Nanobody designs against a Verrucomicrobiota glycoside hydrolase

The starting design is a nanobody that sits against loops and strands of a glycoside hydrolase from a Verrucomicrobiota bacterium, mainly through its CDR1 and CDR3 loops. Every structure and outcome here is a computed prediction, and binding has not been measured.

Target sequence: MKKNITRETNQQSAAGDQLLTSPVRFEFESATAKAVGVAGTFNEWDPSVAGMHPDGEGRWVRELILPPGTYEYRFVVDGEWADDPRAIESTENPFGGRNAVLKVAAPTCDR

Starting design: QVQLVESGGGLVQTGGSLRLSCAASGRYFRVLNFGWFRQAPGKEREFVSSISALDGSTFYANSVKGRFTISRDNAKNTVYLQMNSLKAEDTAVYYCAADPRLGIPIRSEEDADYWGQGTQVTVSS

Co-folded model of the target and the binder:
């Protein structure tokens, strides 16, 4: 069994094509938070433009279109930086906490 | 790492103006609240001004309101203190301070984890 993605629909040279990106969904759960935001390398760590929206009881969400690459982030919860407790990968920051690491893959063109 | 470097101090006559700069290193400038403190000889270090990362709110000690203005330039990773109408009592070493606790405005020494080395401001009559 071996499937090559060998198709005549290969559009590698299409002029003016749009970069294929998937929305990244950030989620934070807190029964008590009154405001949540997400900031990181994608917004130059700016907490003032980071707002997330309540999506249901105790859940906060934000979707961003991010180009392929590696990003770091934390949440801002009621005016305080907070680690993402669900992060699979993280790195230390100079403030005694950890930045979550998010890797956005390029669109696959796999054989 | 966060490093703060002040500049712009010097000698000025009463009624004059100076602008202090605080250059902050690295990618974490926008993470931080910033403030200015000063320490005159024989006195405790006292709060002068601060600016919030969360919403840009500014705070001033009563002794400097209307004369000093704090601002930040995110593109240059720099915080400024514009000091106008200087008085002899403004003579001090001025320190830049920073803290990552966004919801706690810097208003006292306990509110700041990071400090510069200071720049001398001398106001002569």
């Amino acid at each position: 069994m071996k499937k090559n993605i060998t198709r005549e629909t290969n559009q590698q040279s299409a002029a003016g094509d749009q970069l294929l990106t998937s929305p990244v969904r950030f989620e934070f759960e807190s029964a008590t938070a009154k405001a949540v935001g997400v900031a990181g390398t994608f917004n130059e760590w700016d907490p003032s433009v980071a707002g997330m929206h309540p999506d249901g009881e105790g859940r906060w969400v934000r979707e961003l279109i991010l180009p392929p690459g590696t990003y770091e982030y934390r949440f801002v919860v009621d005016g305080e930086w907070a680690d993402d407790p669900r992060a699979i990968e993280s790195t230390e920051n100079p403030f005694g906490g950890r930045n979550a690491v998010l890797k956005v893959a390029a669109p696959t063109c796999d054989r | 790492q966060v490093q703060l470097v002040e500049s712009g101090g010097g000698l000025v006559q009463t009624g004059g103006s100076l602008r202090l700069s605080c250059a902050a290193s690295g990618r974490y400038f926008r993470v931080l609240n910033f403030g200015w403190f000063r320490q005159a000889p024989g006195k405790e270090r006292e709060f002068v001004s601060s600016i919030s990362a969360l919403d840009g709110s500014t705070f001033y000690a009563n002794s400097v309101k209307g004369r000093f203005t704090i601002s930040r330039d995110n593109a240059k990773n720099t915080v400024y203190l514009q000091m106008n109408s200087l008085k002899a009592e403004d003579t001090a070493v001025y320190y830049c301070a920073a803290d990552p606790r966004l919801g706690i405005p810097i208003r006292s020494e306990e509110d700041a984890d990071y400090w510069g080395q200071g720049t001398q401001v001398t106001v002569s009559s």

Residues are numbered sequentially along each chain, without an antibody scheme. In CDR1, binder Tyr28 and Val31 lie against an aromatic patch formed by target Trp45, Trp81 and Phe95, while binder Arg30 pairs with target Glu44 and Asp46. In CDR3, binder Leu102 and Gly103 meet the target around Gly79. Binder Val2, Leu32, Pro100 and Tyr114 gather around target Phe95, and binder Leu54 in CDR2 rests on target Pro47. Each design makes one edit to the incumbent, the best design so far.

1. Q: What follows from editing binder alanine 53 to tryptophan, in CDR2? A: A large predicted loss. Ala53 only grazes target Pro47 and Ser48, and with tryptophan the nanobody cannot be placed reliably. The bulky ring probably lacks room at this edge of the interface. The starting design remains the incumbent.

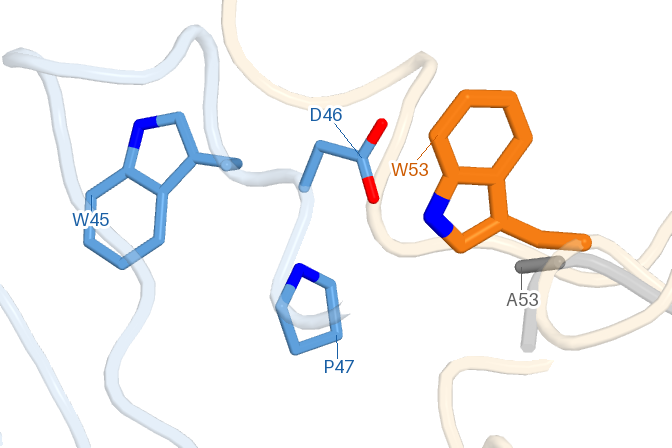
Binder alanine 53 to tryptophan, with the old side chain in gray, the new one in orange, and target Trp45, Asp46 and Pro47 in blue. The close-ups each come from a single predicted structure, whose polar contacts are dashed; a bond that most other predictions lack is treated as absent in the text.

2. Q: How does binder tyrosine 28 to histidine, in CDR1, compare? A: It underperforms in silico by a wide margin. Tyr28 lies against target Trp45, Pro94 and Phe95 and hydrogen-bonds to target Asn99, whereas the histidine design has no dependable placement. A smaller, more polar ring may be unable to cover the hydrophobic surface and also reach the asparagine. Tyrosine stays.

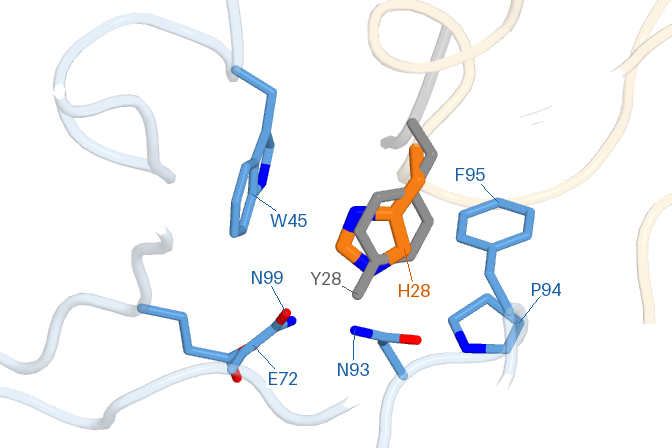
Binder tyrosine 28 to histidine, beside target Trp45, Pro94, Phe95 and Asn99.

3. Q: What is the effect of binder tyrosine 114 to lysine, at the end of CDR3? A: A predicted loss, so the edit is dropped. Tyr114 leans on target Phe95 and hydrogen-bonds to the backbone of target Pro94, while lysine makes no lasting contact with the target. A flexible, charged chain seems a poor substitute for a ring that offers both a flat face and a well-placed hydroxyl.

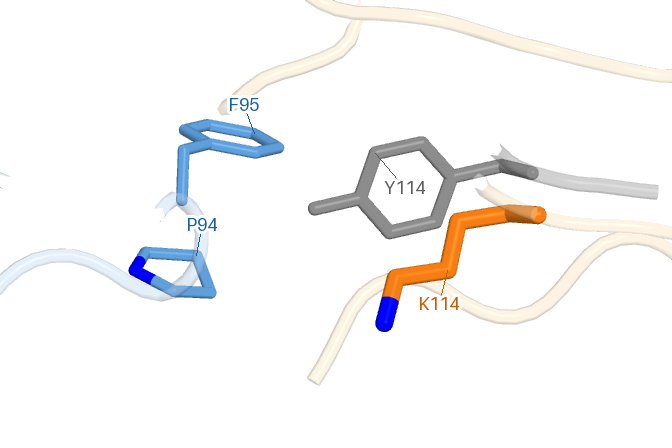
Binder tyrosine 114 to lysine, with target Pro94 and Phe95.

4. Q: How does binder valine 31 to isoleucine, in CDR1, fare? A: It underperforms heavily in silico and is set aside. Isoleucine still touches target Trp45, Trp81 and Phe95, but valine's backbone hydrogen bond to Trp81 is gone. Fitting the extra carbon may shift the binder's main chain, which would make even this conservative edit costly.

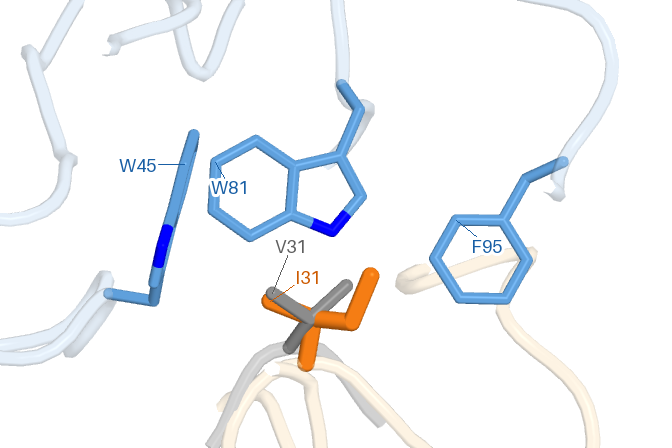
Binder valine 31 to isoleucine, among target Trp45, Trp81 and Phe95.

5. Q: What does binder alanine 53 to threonine do in CDR2? A: The design comes out about level in silico, and the incumbent stands. Threonine turns alanine's glancing touch on target Pro47 into fuller contact, while binder Leu102 loses its contact with target Gly79. These changes may cancel. The position appears to tolerate a modest increase in size, well short of tryptophan.

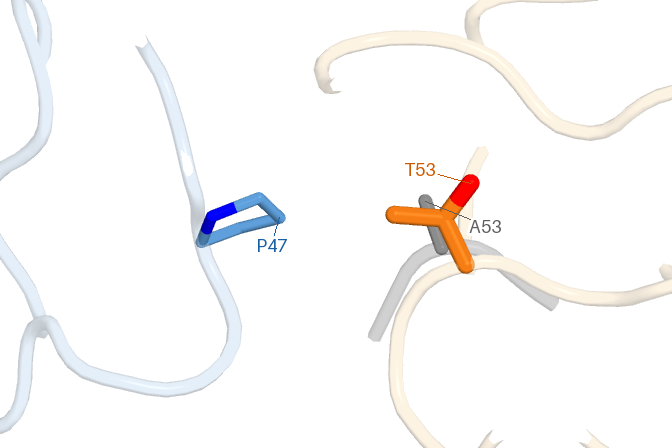
Binder alanine 53 to threonine, next to target Pro47.

6. Q: What comes of binder tyrosine 28 to glycine, in CDR1? A: The predicted loss is large, and tyrosine is kept. Glycine has no side chain to cover target Trp45, Pro94 and Phe95 or to reach Asn99, and no trustworthy arrangement of the complex emerges. Added flexibility in the loop may compound the loss of the ring.

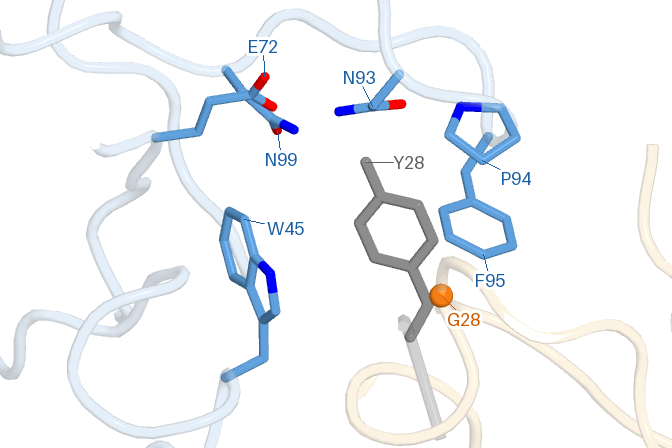
Binder tyrosine 28 to glycine, with target Trp45, Pro94, Phe95 and Asn99.

7. Q: How does binder arginine 27 to proline, in CDR1, compare? A: It outperforms the incumbent in silico and takes its place. Both residues merely brush target Trp45, so the contacts do not explain the gain. Proline restricts the backbone, and one possibility is that it steadies the loop that presents binder Tyr28. Pro27 is carried forward.

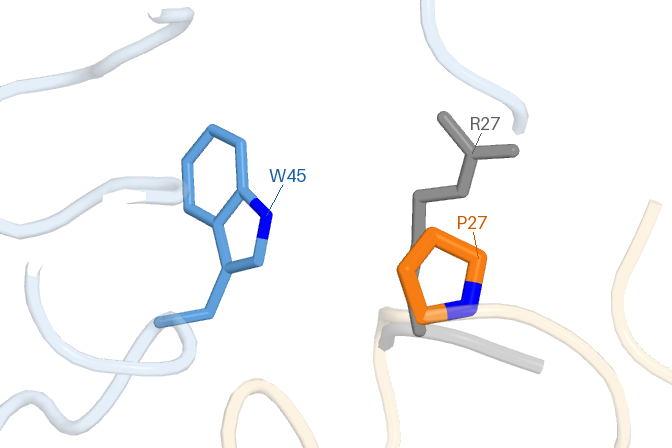
Binder arginine 27 to proline, near target Trp45.

8. Q: On the Pro27 incumbent, what does binder tyrosine 28 to aspartate bring? A: A large predicted loss, leaving the incumbent unchanged. Without tyrosine's contacts to target Trp45, Pro94, Phe95 and Asn99, the nanobody's position becomes uncertain. Aspartate is short and its charge is costly to bury. Together with histidine and glycine, it suggests that this site needs a large aromatic side chain.

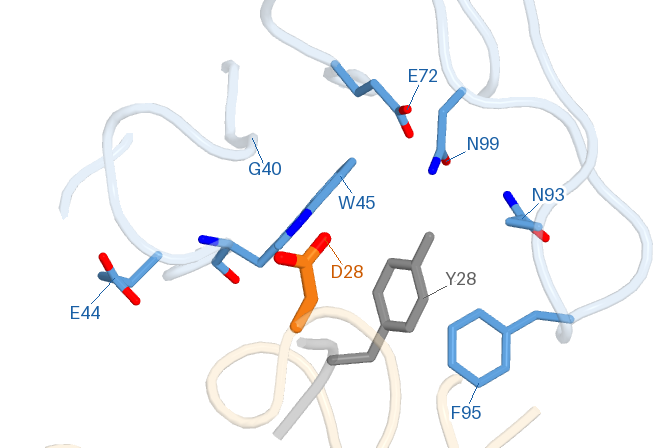
Binder tyrosine 28 to aspartate, overlaid on the earlier design's pose, with target Trp45, Phe95 and Asn99.

9. Q: What happens with binder leucine 102 to aspartate, in CDR3? A: The design underperforms severely in silico and is discarded. Leu102 nestles against target Pro47, Gly79 and Trp81, with a backbone hydrogen bond to target Glu80. The aspartate design finds no convincing fit, plausibly because it brings a negative charge to a largely nonpolar spot beside an acidic residue.

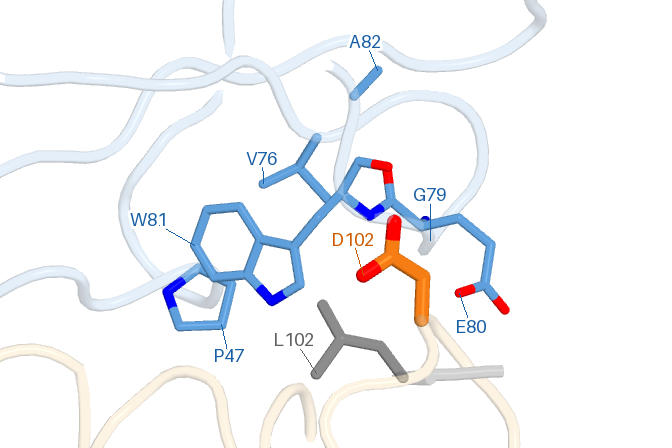
Binder leucine 102 to aspartate, overlaid on the earlier design's pose, with target Pro47, Gly79, Glu80 and Trp81.

10. Q: How does binder leucine 102 to valine fare? A: It gives a large predicted loss, so leucine stays. Valine keeps contact with target Gly79 and Trp81 but loses Pro47 and the bond to Glu80. Also lost are the backbone hydrogen bonds from binder Val31 to target Trp81 and from binder Gly103 to target Glu80, and binder Leu54's contact with target Pro47. Leucine's longer reach seems to help seat the neighbouring loops.

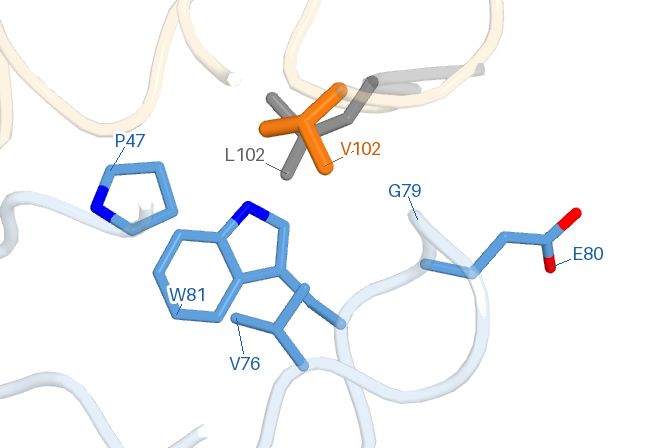
Binder leucine 102 to valine, beside target Pro47, Gly79, Glu80 and Trp81.

11. Q: What is the result of binder valine 31 to proline, in CDR1? A: The design underperforms in silico and is not kept. Proline still meets target Trp45 and Trp81 but leaves Phe95. The backbone hydrogen bond to Trp81 disappears, as does binder Leu102's bond to target Glu80. Proline's ring may hold the main chain in a less suitable shape here.

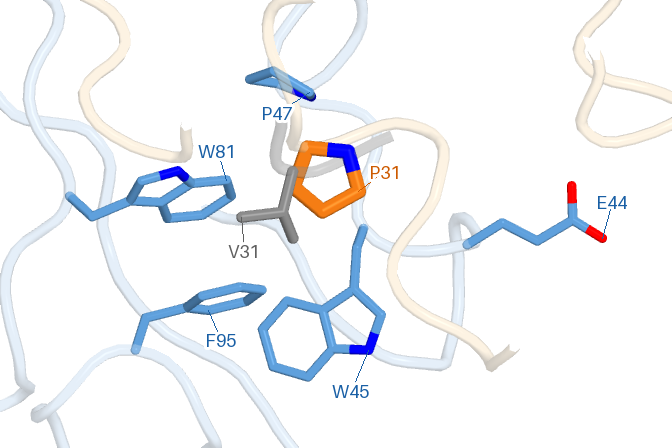
Binder valine 31 to proline, with target Trp45, Trp81 and Phe95.

12. Q: What does binder leucine 102 to glycine do in CDR3? A: It brings a steep predicted loss, and the incumbent holds. The side chain that lay against target Pro47, Gly79 and Trp81 is removed, and the complex can no longer be modelled with confidence. Aspartate, valine and glycine all point to a need for hydrophobic bulk of sufficient length.

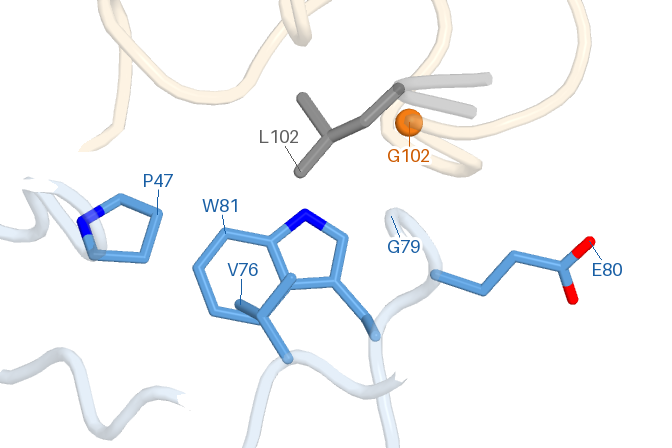
Binder leucine 102 to glycine, near target Pro47, Gly79, Glu80 and Trp81.

13. Q: How does binder arginine 30 to phenylalanine, in CDR1, compare? A: It underperforms greatly in silico, and arginine stays. Phenylalanine still touches target Glu44 and Asp46 but cannot form arginine's salt bridge with Asp46. Binder Tyr28 and Leu102 also lose their respective hydrogen bonds to target Asn99 and Glu80, and binder Leu54 parts from target Pro47. This acidic stretch appears to favor a positive partner.

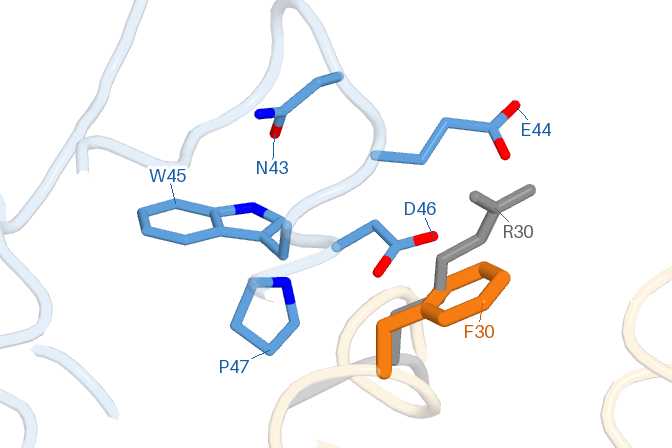
Binder arginine 30 to phenylalanine, with target Glu44, Trp45 and Asp46.

14. Q: What follows from binder proline 27 to tyrosine, in CDR1? A: A large predicted loss, so Pro27 is retained. Where proline only skims target Trp45, tyrosine hydrogen-bonds to target Asn99, but binder Tyr28 loses its own bond to that residue. Binder Arg30 also trades contact with target Glu44 for Trp45. The new bond seems to come at the price of a less favorable arrangement of CDR1.

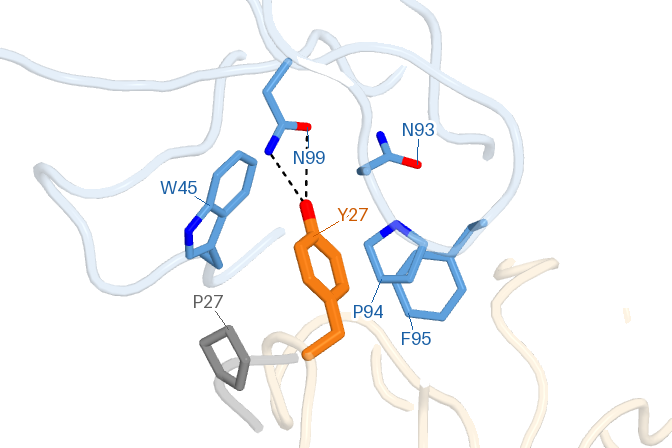
Binder proline 27 to tyrosine, with the old binder overlaid on the new pose, beside target Trp45, Phe95 and Asn99.

15. Q: With Pro27 in place, how does binder valine 31 to isoleucine fare? A: It again underperforms by a wide margin in silico and is dropped. Contact with target Trp45, Trp81 and Phe95 survives, but the backbone bond to Trp81 is lost, along with those from binder Leu102 and Gly103 to target Glu80. Proline at position 31 also gives up the Trp81 bond at a smaller cost, so that bond is unlikely to be the whole explanation.

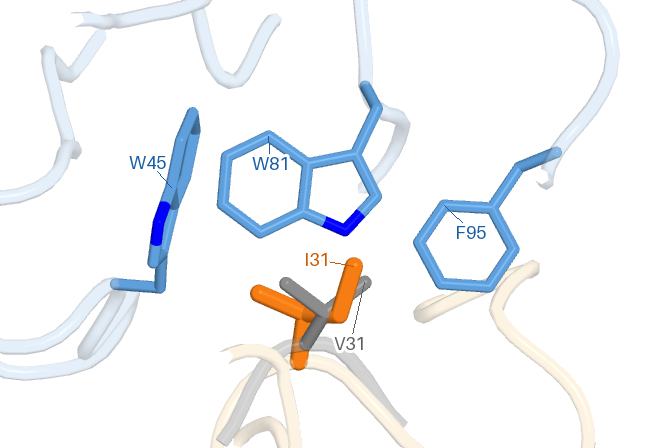
Binder valine 31 to isoleucine, shown with target Trp45, Trp81 and Phe95.

16. Q: What is the effect of binder arginine 101 to phenylalanine, in CDR3? A: The predicted loss is large, and the incumbent stands. Arg101 has only marginal contact with target Glu80, and phenylalanine has no persistent partner on the target. Binder Val31 and Leu102 lose their respective backbone bonds to target Trp81 and Glu80, and binder Leu54 leaves target Pro47. The effect is probably indirect, through the shape of CDR3.

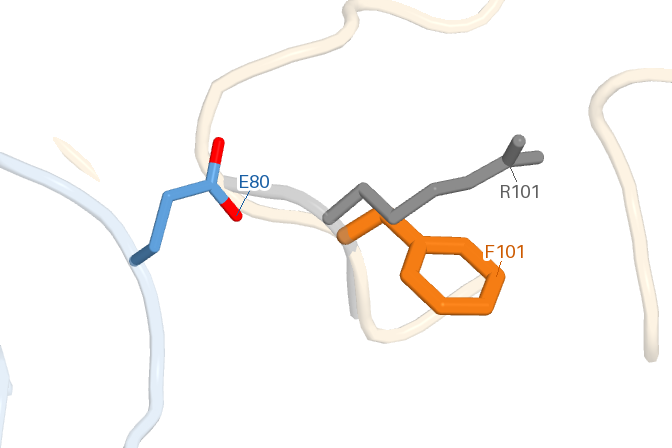
Binder arginine 101 to phenylalanine, near target Glu80.

17. Q: What comes of binder glycine 103 to asparagine, in CDR3? A: A predicted gain, and Asn103 joins Pro27 in the incumbent. Asparagine keeps glycine's main-chain pairing with target Gly79, adds packing against it, and hydrogen-bonds to target Glu80 in place of glycine's backbone bond. Binder Leu102 exchanges its bond to Glu80 for one to the backbone of Gly79. A small polar side chain may let CDR3 fit this target turn more closely.

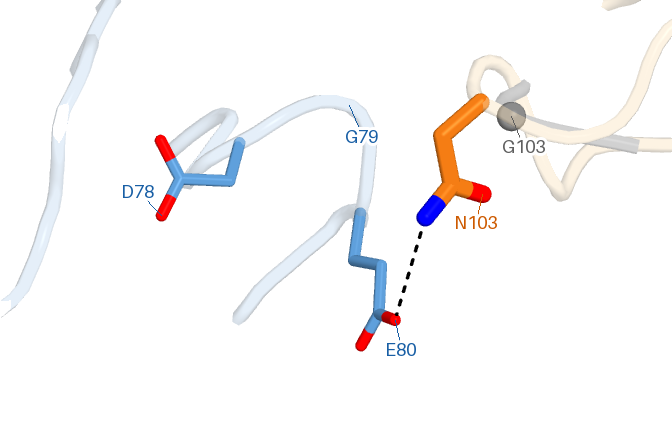
Binder glycine 103 to asparagine, with target Asp78, Gly79 and Glu80.

18. Q: How does binder valine 31 to tyrosine, in CDR1, compare? A: It outperforms the incumbent in silico and is carried forward. Tyrosine preserves valine's contacts with target Trp45, Trp81 and Phe95, including the backbone bond to Trp81. It adds a hydrogen bond to target Arg74 and a main-chain pairing with Trp45, and binder Pro100 gains a backbone bond to target Trp81. A flat ring with a polar tip appears to suit this aromatic patch and its nearby arginine.

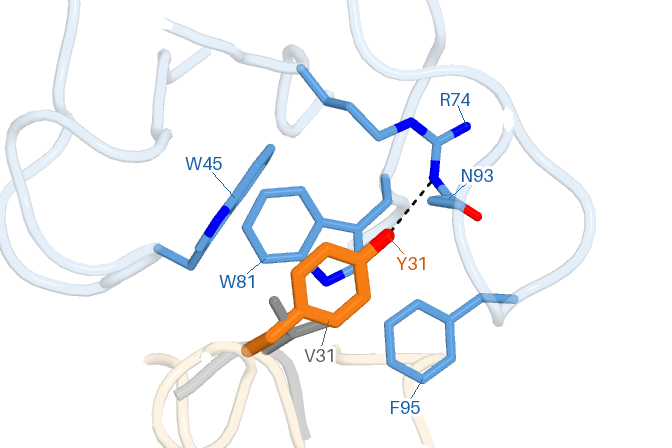
Binder valine 31 to tyrosine, among target Trp45, Arg74, Trp81 and Phe95.

19. Q: What does binder tyrosine 31 to lysine do? A: It produces a large predicted loss, and Tyr31 stays. Tyrosine's fit against target Trp45, Arg74, Trp81 and Phe95 gives way to a complex with no reliable geometry. Lysine lacks the ring, and its positive charge would probably be unwelcome near target Arg74.

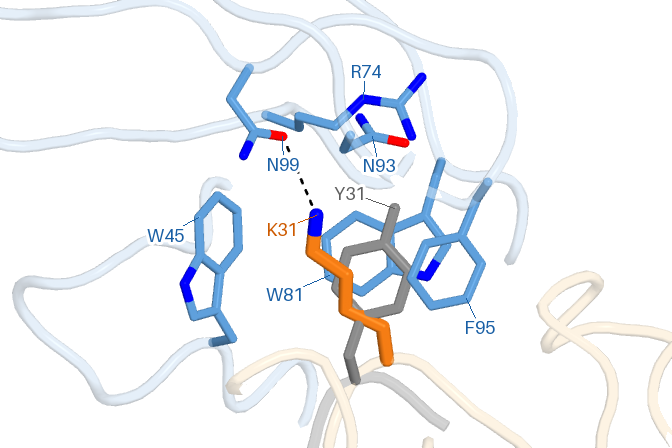
Binder tyrosine 31 to lysine, with target Trp45, Arg74, Trp81 and Phe95.

The best design overall combines arginine 27 to proline, glycine 103 to asparagine and valine 31 to tyrosine. It far outperforms the starting design in silico, and its interface is predicted with confidence.

Final design: QVQLVESGGGLVQTGGSLRLSCAASGPYFRYLNFGWFRQAPGKEREFVSSISALDGSTFYANSVKGRFTISRDNAKNTVYLQMNSLKAEDTAVYYCAADPRLNIPIRSEEDADYWGQGTQVTVSS

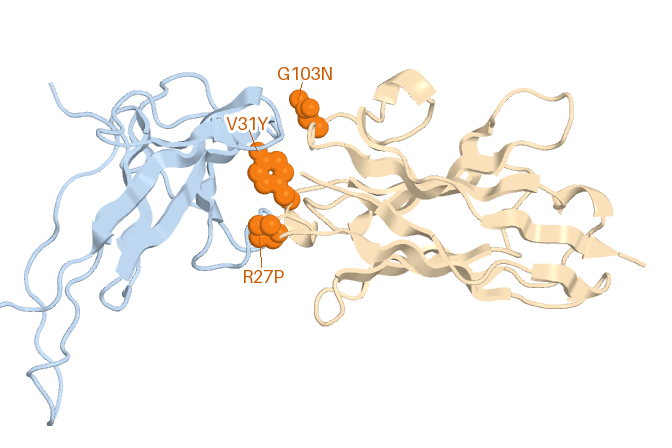
The whole final complex, with the target in pale blue, the binder in pale orange, and the side chains that differ from the start as orange spheres.

Against this target, the predictions favor a binder that covers target Trp45, Trp81 and Phe95 with aromatic rings that can also form hydrogen bonds. Binder Tyr28, Tyr31 and Tyr114 do this, reaching target Asn99, Arg74 and the Pro94 backbone respectively. They also favor a positive side chain at binder position 30, facing target Glu44 and Asp46, and leucine's hydrophobic reach at binder position 102, against target Pro47 and Trp81. Asparagine at binder position 103 suits the target turn at Gly79 and Glu80. Binder Pro27 and Arg101 are preferred despite scant contact, perhaps because they shape their loops.

The predictions disfavor smaller or charged replacements for the binder's interface tyrosines and Leu102, isoleucine or proline at position 31, and the aromatic edits tried at positions 27, 30, 53 and 101. They also argue against edits that keep local packing while giving up backbone hydrogen bonds to the target's Gly79 to Trp81 stretch without replacing them.